Much of this site is helical surface on which small and branched hydrophobic side chains lie among glutamates and arginines, so a binder faces the problem of covering nonpolar carbon without stranding the neighbouring charges. The target was a nucleotidyltransferase family protein from an unclassified Demequina, and the binder was a nanobody. Every structure and outcome here was computed, and none was measured.

Target sequence: MLDWDEVRARIVALGMGLDDVILMGSGPMLAHGLVDRIGDVDLVARGAAWRHAALCGSSEAGARGDQVVRLHGSVEVFSGWFGRPADEVFATASRVDGILVGSLEEVLAFKLVLGRPKDLPHIAILREAIRRSGTSFS

Starting nanobody: EVQLVESGGRLVRTGGSLRLSCAASGSTNDLFAIGWFRQAPGKEREVVALIFPFLSWIWHADFVKGRFTISRDNAKNTVYLQMNSLKPEDTAVYYCAALLASTLLMYWGQGTQVTVSS

Here is the predicted structure of the unmutated complex.
Amino acid sequence: MLDWDEVRARIVALGMGLDDVILMGSGPMLAHGLVDRIGDVDLVARGAAWRHAALCGSSEAGARGDQVVRLHGSVEVFSGWFGRPADEVFATASRVDGILVGSLEEVLAFKLVLGRPKDLPHIAILREAIRRSGTSFS
Amino acid sequence: EVQLVESGGRLVRTGGSLRLSCAASGSTNDLFAIGWFRQAPGKEREVVALIFPFLSWIWHADFVKGRFTISRDNAKNTVYLQMNSLKPEDTAVYYCAALLASTLLMYWGQGTQVTVSS
Repeated sequence: MLDWDEVRARIVALGMGLDDVILMGSGPMLAHGLVDRIGDVDLVARGAAWRHAALCGSSEAGARGDQVVRLHGSVEVFSGWFGRPADEVFATASRVDGILVGSLEEVLAFKLVLGRPKDLPHIAILREAIRRSGTSFS
Repeated sequence: EVQLVESGGRLVRTGGSLRLSCAASGSTNDLFAIGWFRQAPGKEREVVALIFPFLSWIWHADFVKGRFTISRDNAKNTVYLQMNSLKPEDTAVYYCAALLASTLLMYWGQGTQVTVSS
């Protein structure tokens, strides 16, 4: 299980352009302090950052149809996100301590499509955090 | 408050097609997600397809990809599931579900039975 500093260090160490890599999975929850630790570092990369990742490891078709490269340190790099092109995910990103992170709304959406019982506690946390912000999705 | 009423479930033959409808009423202008889940006997409920209006994202589960298509008619406040190339393993109760953006509360319909015969 990794804290924010450990996750951030692993992302920076990859040497990819930080404007073309976005932290997804449970990473945005960690970046915003909603959880203390996460198990994996899930990244979506585009353009040269994706090509860099694909040179560092073997790419393969993931279960969701996106290409994935599995790297050292529990890092996975995806070419897209649940069938969405990478650029669509970047459109909602914010920067936290130099790292682009997906929105909490994006995290809630993908956890709903996963439908895993282990995600139920995270879904509850996300619902409350988004409700408290009063964020309109308009 | 959102109320959801499913219709269209019936018996069909393997390889057949079916369209399910979910009429939504109430606070339908403020949806985070709306779509379809299913539950086969003895199995856990699973997500089939979802629309995320504010994210402009429509998602289908891999096990129905290319066969099922979710769509929404905003004027009628109705969500559809077009089901093609049906298989016996698609036999389940299909539930419409919605998540309101403002409250993030989940609402469920009563379910509609789909049965696919050999």

Numbering is sequential along each chain and follows no antibody scheme. In the starting model, the nanobody's CDR1 placed Phe32 against target Glu105, Leu108, Ala109, Leu112 and Phe137. Framework Val47 and the CDR2 residues Phe52, Trp57 and Trp59 gathered around target Val113, while CDR3 reached target Arg127 and Ile130. Each mutant was made from the running best, initially this design, and compared with it.

The first mutant changed leucine 55 to arginine in CDR2 and leucine 104 to isoleucine in CDR3, and predicted affinity decreased sharply. Leu55 had rested against target Glu105 and Glu106, and Leu104 against target Arg127 and Ile130, with a backbone hydrogen bond to that arginine. The mutant could not be placed reliably, and neither mutation could be blamed alone.

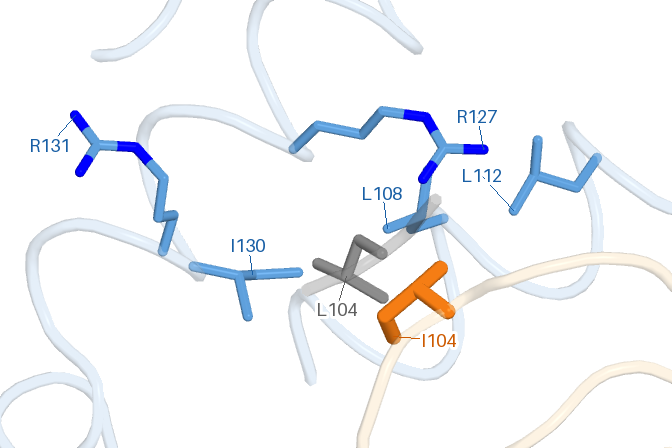
Leucine 104 to isoleucine near target Arg127 and Ile130, with the old side chain gray, the new one orange and target residues blue. In every panel, a dashed line is a polar contact in that particular model; only those that persist from model to model count as bonds in the text.

Changing phenylalanine 52 to leucine and phenylalanine 54 to leucine, both in CDR2, caused a large decrease in predicted affinity. Phe52 had covered target Ala109 and Val113, and Phe54 target Phe137 and Ser138. No dependable complex emerged, perhaps because leucine could not fill the space left by one or both rings.

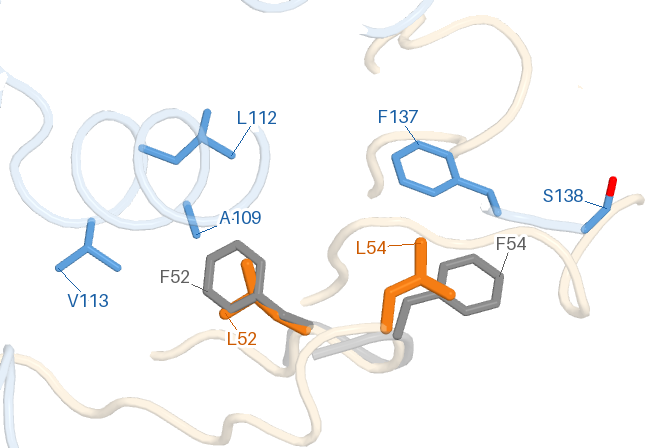
Phenylalanines 52 and 54 to leucine, with target Ala109, Val113, Phe137 and Ser138.

With leucine 55 to valine and tryptophan 59 to isoleucine, predicted affinity decreased steeply. Both mutations shrank CDR2 side chains, one facing target Glu105 and Glu106 and the other target Val113. Lost reach was a plausible cause, although the new binding mode was unresolved.

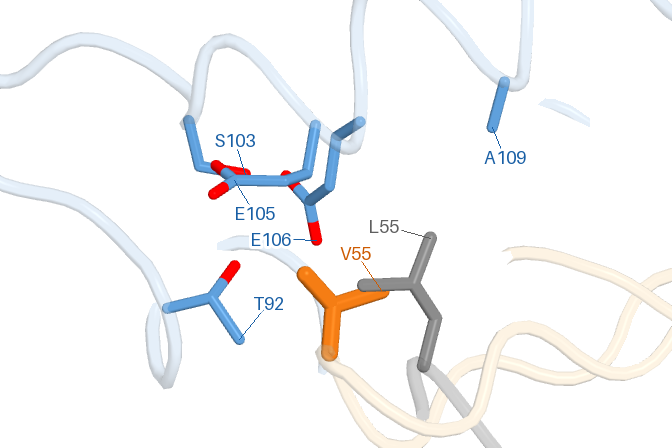
Leucine 55 to valine, beside target Glu105 and Glu106.

Leucine 99 to lysine, in CDR3, greatly decreased predicted affinity. The leucine had only grazed target Leu108, Leu112 and Arg127, yet the mutant found no convincing fit. A positive charge was probably costly so near two leucines and an arginine.

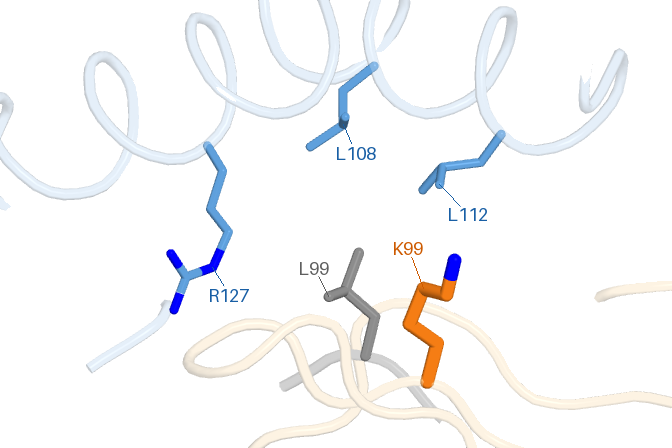
Leucine 99 to lysine, near target Leu108, Leu112 and Arg127.

Phenylalanine 32 to histidine came with leucine 99 to phenylalanine, and predicted affinity decreased. His32 kept target Glu105 and Leu108 but lost Ala109, Leu112 and Phe137, while the binder's Phe99 settled against target Leu112. Nearby, binder Leu104 exchanged target Ile130 for Glu128, and binder Leu105 gained a backbone hydrogen bond to target Arg127. The lost hydrophobic coverage may have outweighed these gains.

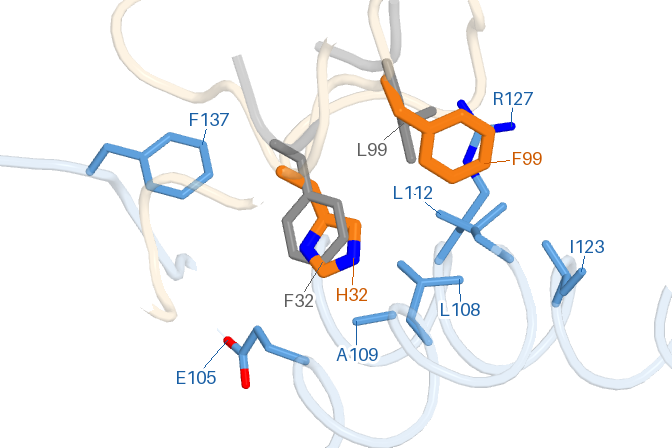
Phenylalanine 32 to histidine and leucine 99 to phenylalanine, around target Glu105, Leu108 and Leu112.

Methionine 106 to tryptophan, in CDR3, increased predicted affinity. The methionine had merely brushed target Arg127, whereas the indole lay against target Leu112, presumably burying more of the nonpolar helix face. This mutant became the running best.

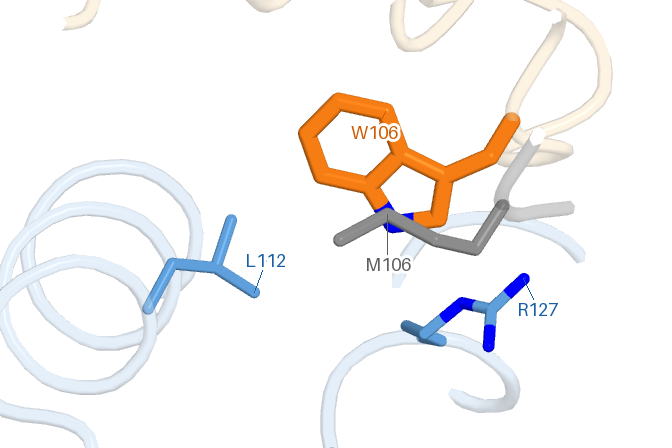
Methionine 106 to tryptophan, with target Leu112 and Arg127.

On that background, leucine 55 to histidine with threonine 103 to glutamate decreased predicted affinity markedly. Leu55 had been contacting target Glu106 and making a backbone hydrogen bond to target Arg84, while Thr103 in CDR3 just reached target Arg131. A glutamate might have paired with that arginine, but the model was too uncertain to show it.

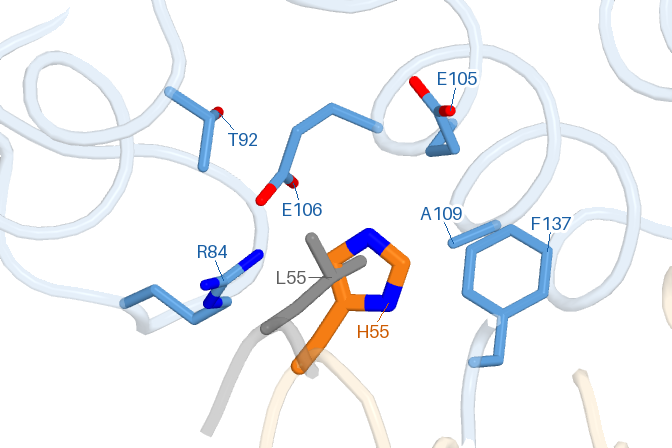
Leucine 55 to histidine, near target Arg84, Glu105 and Glu106.

For phenylalanine 52 to tryptophan, the decrease in predicted affinity was large. The phenyl ring had sat over target Ala109 and Val113, and the indole gave no credible arrangement. It was probably too bulky for that space.

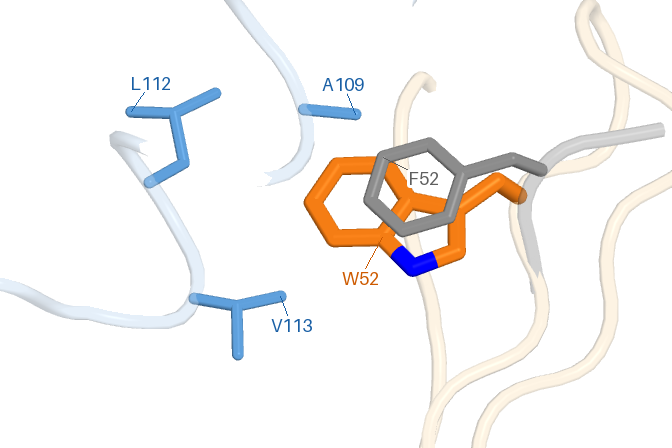
Phenylalanine 52 to tryptophan, with target Ala109, Leu112 and Val113.

Tryptophan 57 to tyrosine decreased predicted affinity severely. The indole had stretched from target Phe82 and Arg84 in a loop to Ala109, Phe110 and Val113 on the helix. Tyrosine left the nanobody's placement in doubt, suggesting that a smaller ring with a polar tip could not bridge the two.

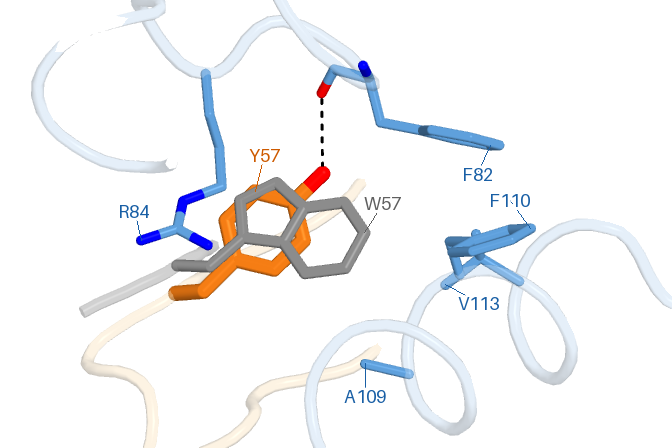
Tryptophan 57 to tyrosine, among target Phe82, Arg84, Phe110 and Val113.

After leucine 55 to glycine, predicted affinity decreased heavily. The mutation removed the side chain that met target Glu106, and no trustworthy complex remained. Glycine can still make backbone hydrogen bonds like the one to target Arg84, so lost packing or a looser loop seemed the likelier cause.

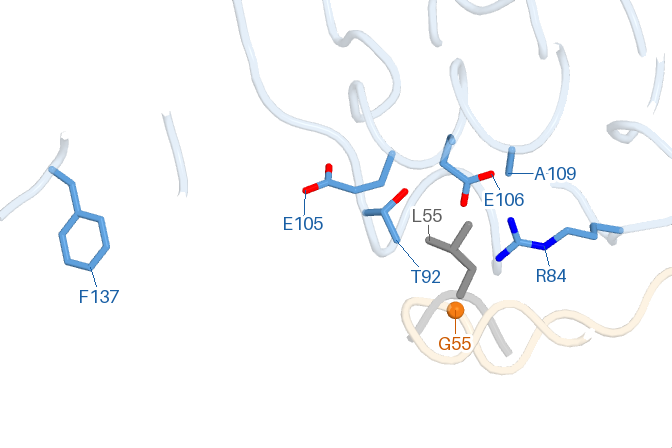
Leucine 55 to glycine, near target Arg84 and Glu106.

Tryptophan 57 to phenylalanine brought a large decrease in predicted affinity. The new ring retained target Arg84 and Phe110 but gave up Phe82, Ala109 and Val113. Taken with the tyrosine result, this implied that the site needed the full breadth of the indole.

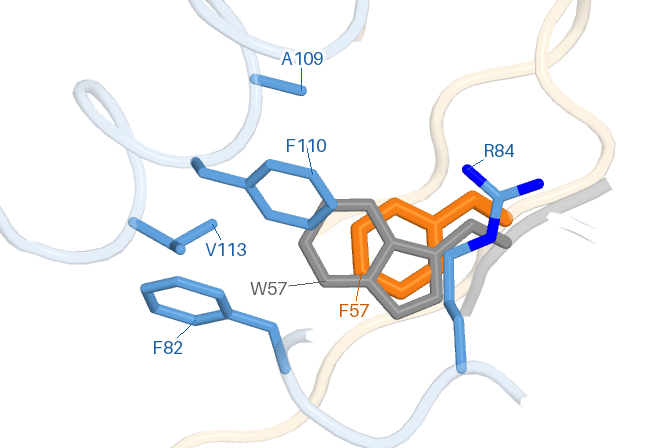
Tryptophan 57 to phenylalanine, with target Phe82, Arg84, Ala109, Phe110 and Val113.

Changing phenylalanine 32 to asparagine decreased predicted affinity drastically. The ring had spanned the target helix from Glu105 to Leu112 and reached target Phe137. A short polar amide was unlikely to replace that coverage, and the mutant had no well-defined position on the target.

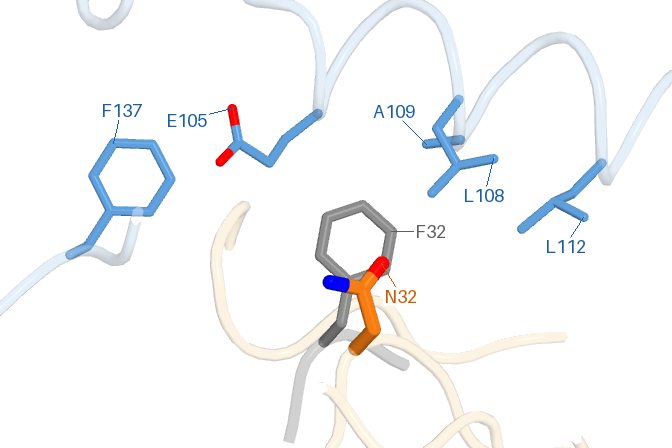
Phenylalanine 32 to asparagine, facing target Glu105, Leu108, Ala109 and Leu112.

When phenylalanine 54 to threonine was combined with leucine 104 to aspartate, predicted affinity increased. Thr54 made no lasting contact, and target Phe137 lost touch with both this position and binder Phe32. Asp104 traded the leucine's packing and backbone hydrogen bond for a salt bridge to target Arg131. Meanwhile target Arg127 gained packing from binder Leu99 and a backbone hydrogen bond with binder Thr103. Either mutation could have supplied the benefit, and both were carried forward.

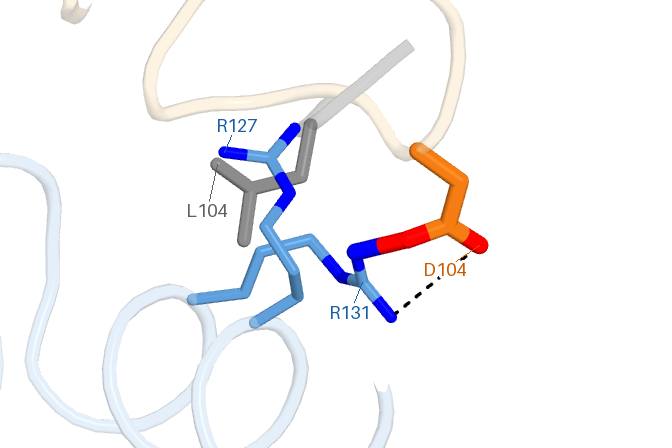
Leucine 104 to aspartate near target Arg127 and Arg131, with the old binder laid onto the new pose.

Aspartate 30 to threonine, in CDR1, together with aspartate 104 to lysine decreased predicted affinity. Position 30 stayed peripheral, skimming target Phe137 instead of Thr135. Lys104 lay along target Arg127 and Arg131, with a backbone hydrogen bond to the former and a salt bridge to target Glu128. However, it brought positive charge close to Arg131, and replacing attraction with repulsion may have cost more than the new contacts returned.

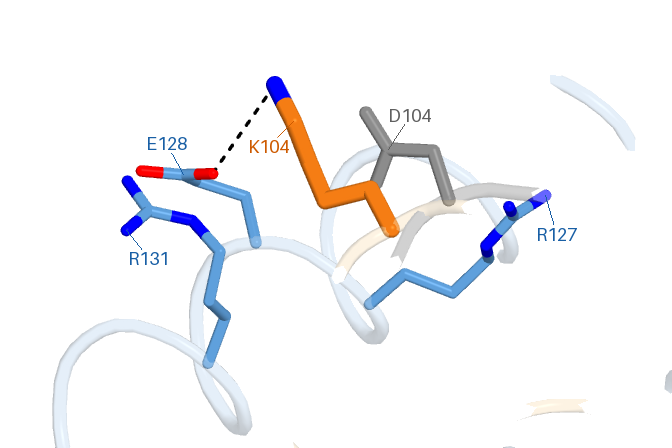
Aspartate 104 to lysine, among target Arg127, Glu128 and Arg131.

With phenylalanine 32 to isoleucine, predicted affinity decreased greatly. Ile32 held only target Leu108, losing Glu105, Ala109 and Leu112. In CDR3, Asp104 switched its salt bridge from target Arg131 to Arg127, and binder Thr103 lost its hydrogen bond. Hydrophobicity alone apparently could not substitute for the broad phenyl face.

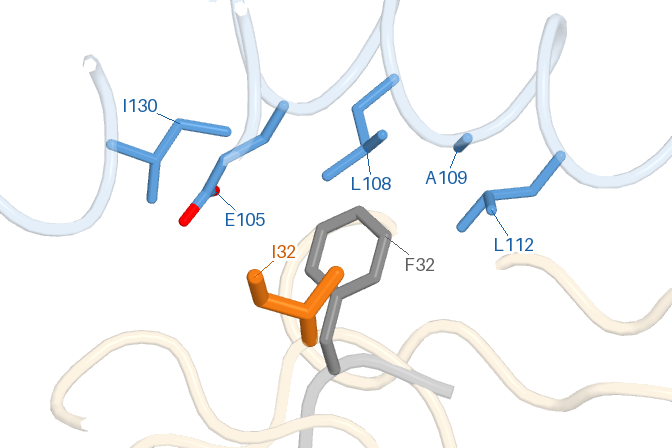
Phenylalanine 32 to isoleucine, with target Glu105, Leu108, Ala109 and Leu112.

Threonine 54 to lysine decreased predicted affinity. The threonine had no regular partner and the lysine made only glancing contact with target Phe137, so the contacts did not explain the loss.

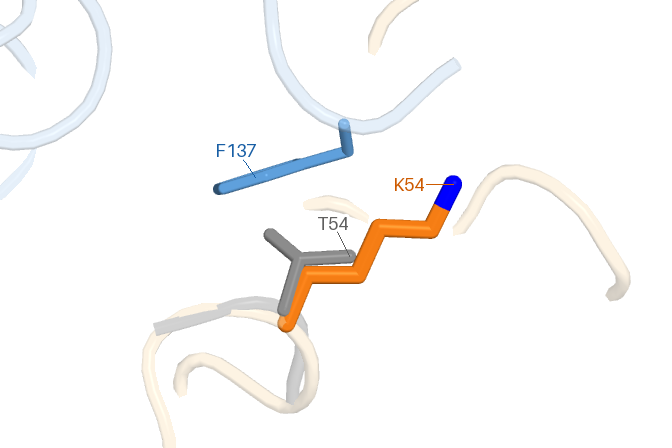
Threonine 54 to lysine, near target Phe137.

Pairing leucine 99 to methionine with aspartate 104 to leucine produced an increase in predicted affinity. Position 99 shifted its contact from target Arg127 to Leu112. The restored Leu104 gave up the salt bridge but nestled against target Leu108, Arg127 and Ile130, making a backbone hydrogen bond to Arg127 as binder Thr103 lost its own. More continuous hydrophobic packing across the two helices may have been responsible, though neither mutation was tested alone. This mutant became the running best.

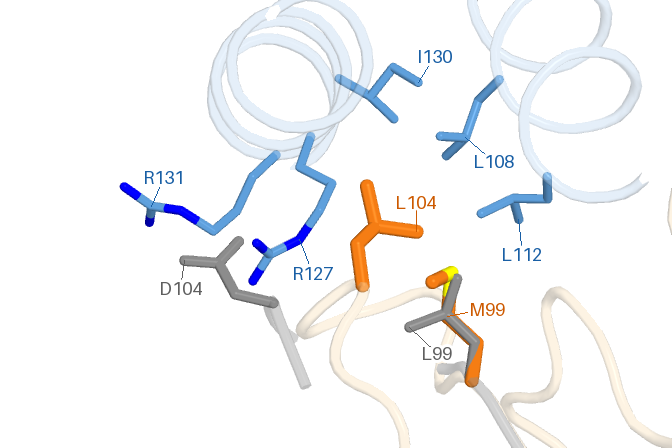
Aspartate 104 to leucine and leucine 99 to methionine near target Leu108, Leu112, Arg127 and Ile130, with the old binder laid onto the new pose.

Serine 56 to arginine, in CDR2, left predicted affinity essentially unchanged. The serine had scarcely reached target Glu88, and the arginine found no steady partner despite its complementary charge. The mutation was not kept.

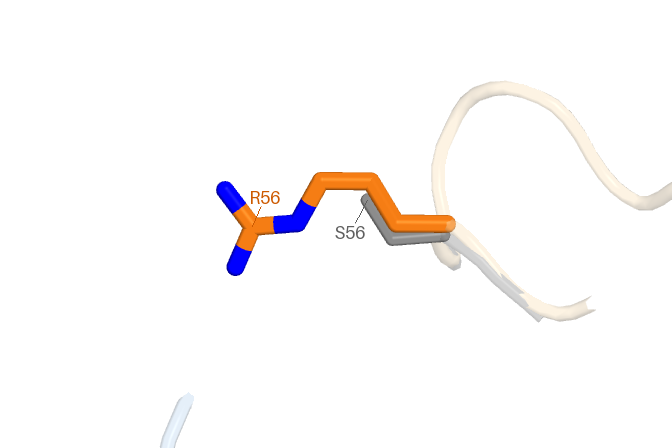
Serine 56 to arginine, with no target residue close enough to be drawn.

The best design overall therefore carried Thr54, Met99 and Trp106, with position 104 back at its original leucine. Its interface was modelled with confidence, and its predicted affinity was far above that of the start.

Final nanobody: EVQLVESGGRLVRTGGSLRLSCAASGSTNDLFAIGWFRQAPGKEREVVALIFPTLSWIWHADFVKGRFTISRDNAKNTVYLQMNSLKPEDTAVYYCAAMLASTLLWYWGQGTQVTVSS

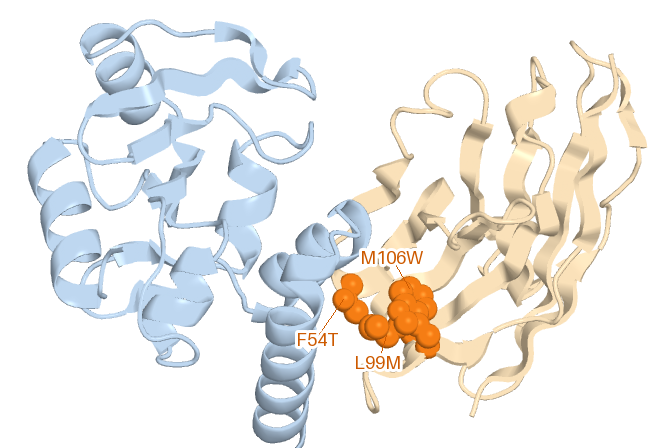
The whole final complex, with the target pale blue, the binder pale orange and side chains that differ from the start as orange spheres.

The predictions favored a binder that covered the target helix from Leu108 to Val113 with closely fitted hydrophobic side chains. That meant phenylalanine at binder positions 32 and 52 and tryptophan at 57, with Val47 and Trp59 completing the cover of target Val113. In CDR3, tryptophan at 106 against target Leu112 was the only gain traced to a single mutation, and Met99 shared that contact. Every mutant that replaced binder Leu55 fared far worse, although only glycine was tested alone.

At the charged margins, binder Asp62 paired with target Arg64 and binder Leu105 leaned on target Arg127, but neither was varied. Binder position 104 accommodated either an aspartate paired with target Arg131 or a leucine against target Leu108, Arg127 and Ile130, and the leucine alongside Met99 ranked highest. Binder positions 54 and 56 needed no firm contact. The predictions argued against smaller side chains at binder positions 32 and 57, a larger ring at 52, glycine at 55, and lysine at 54, at 99 and, less certainly, at 104.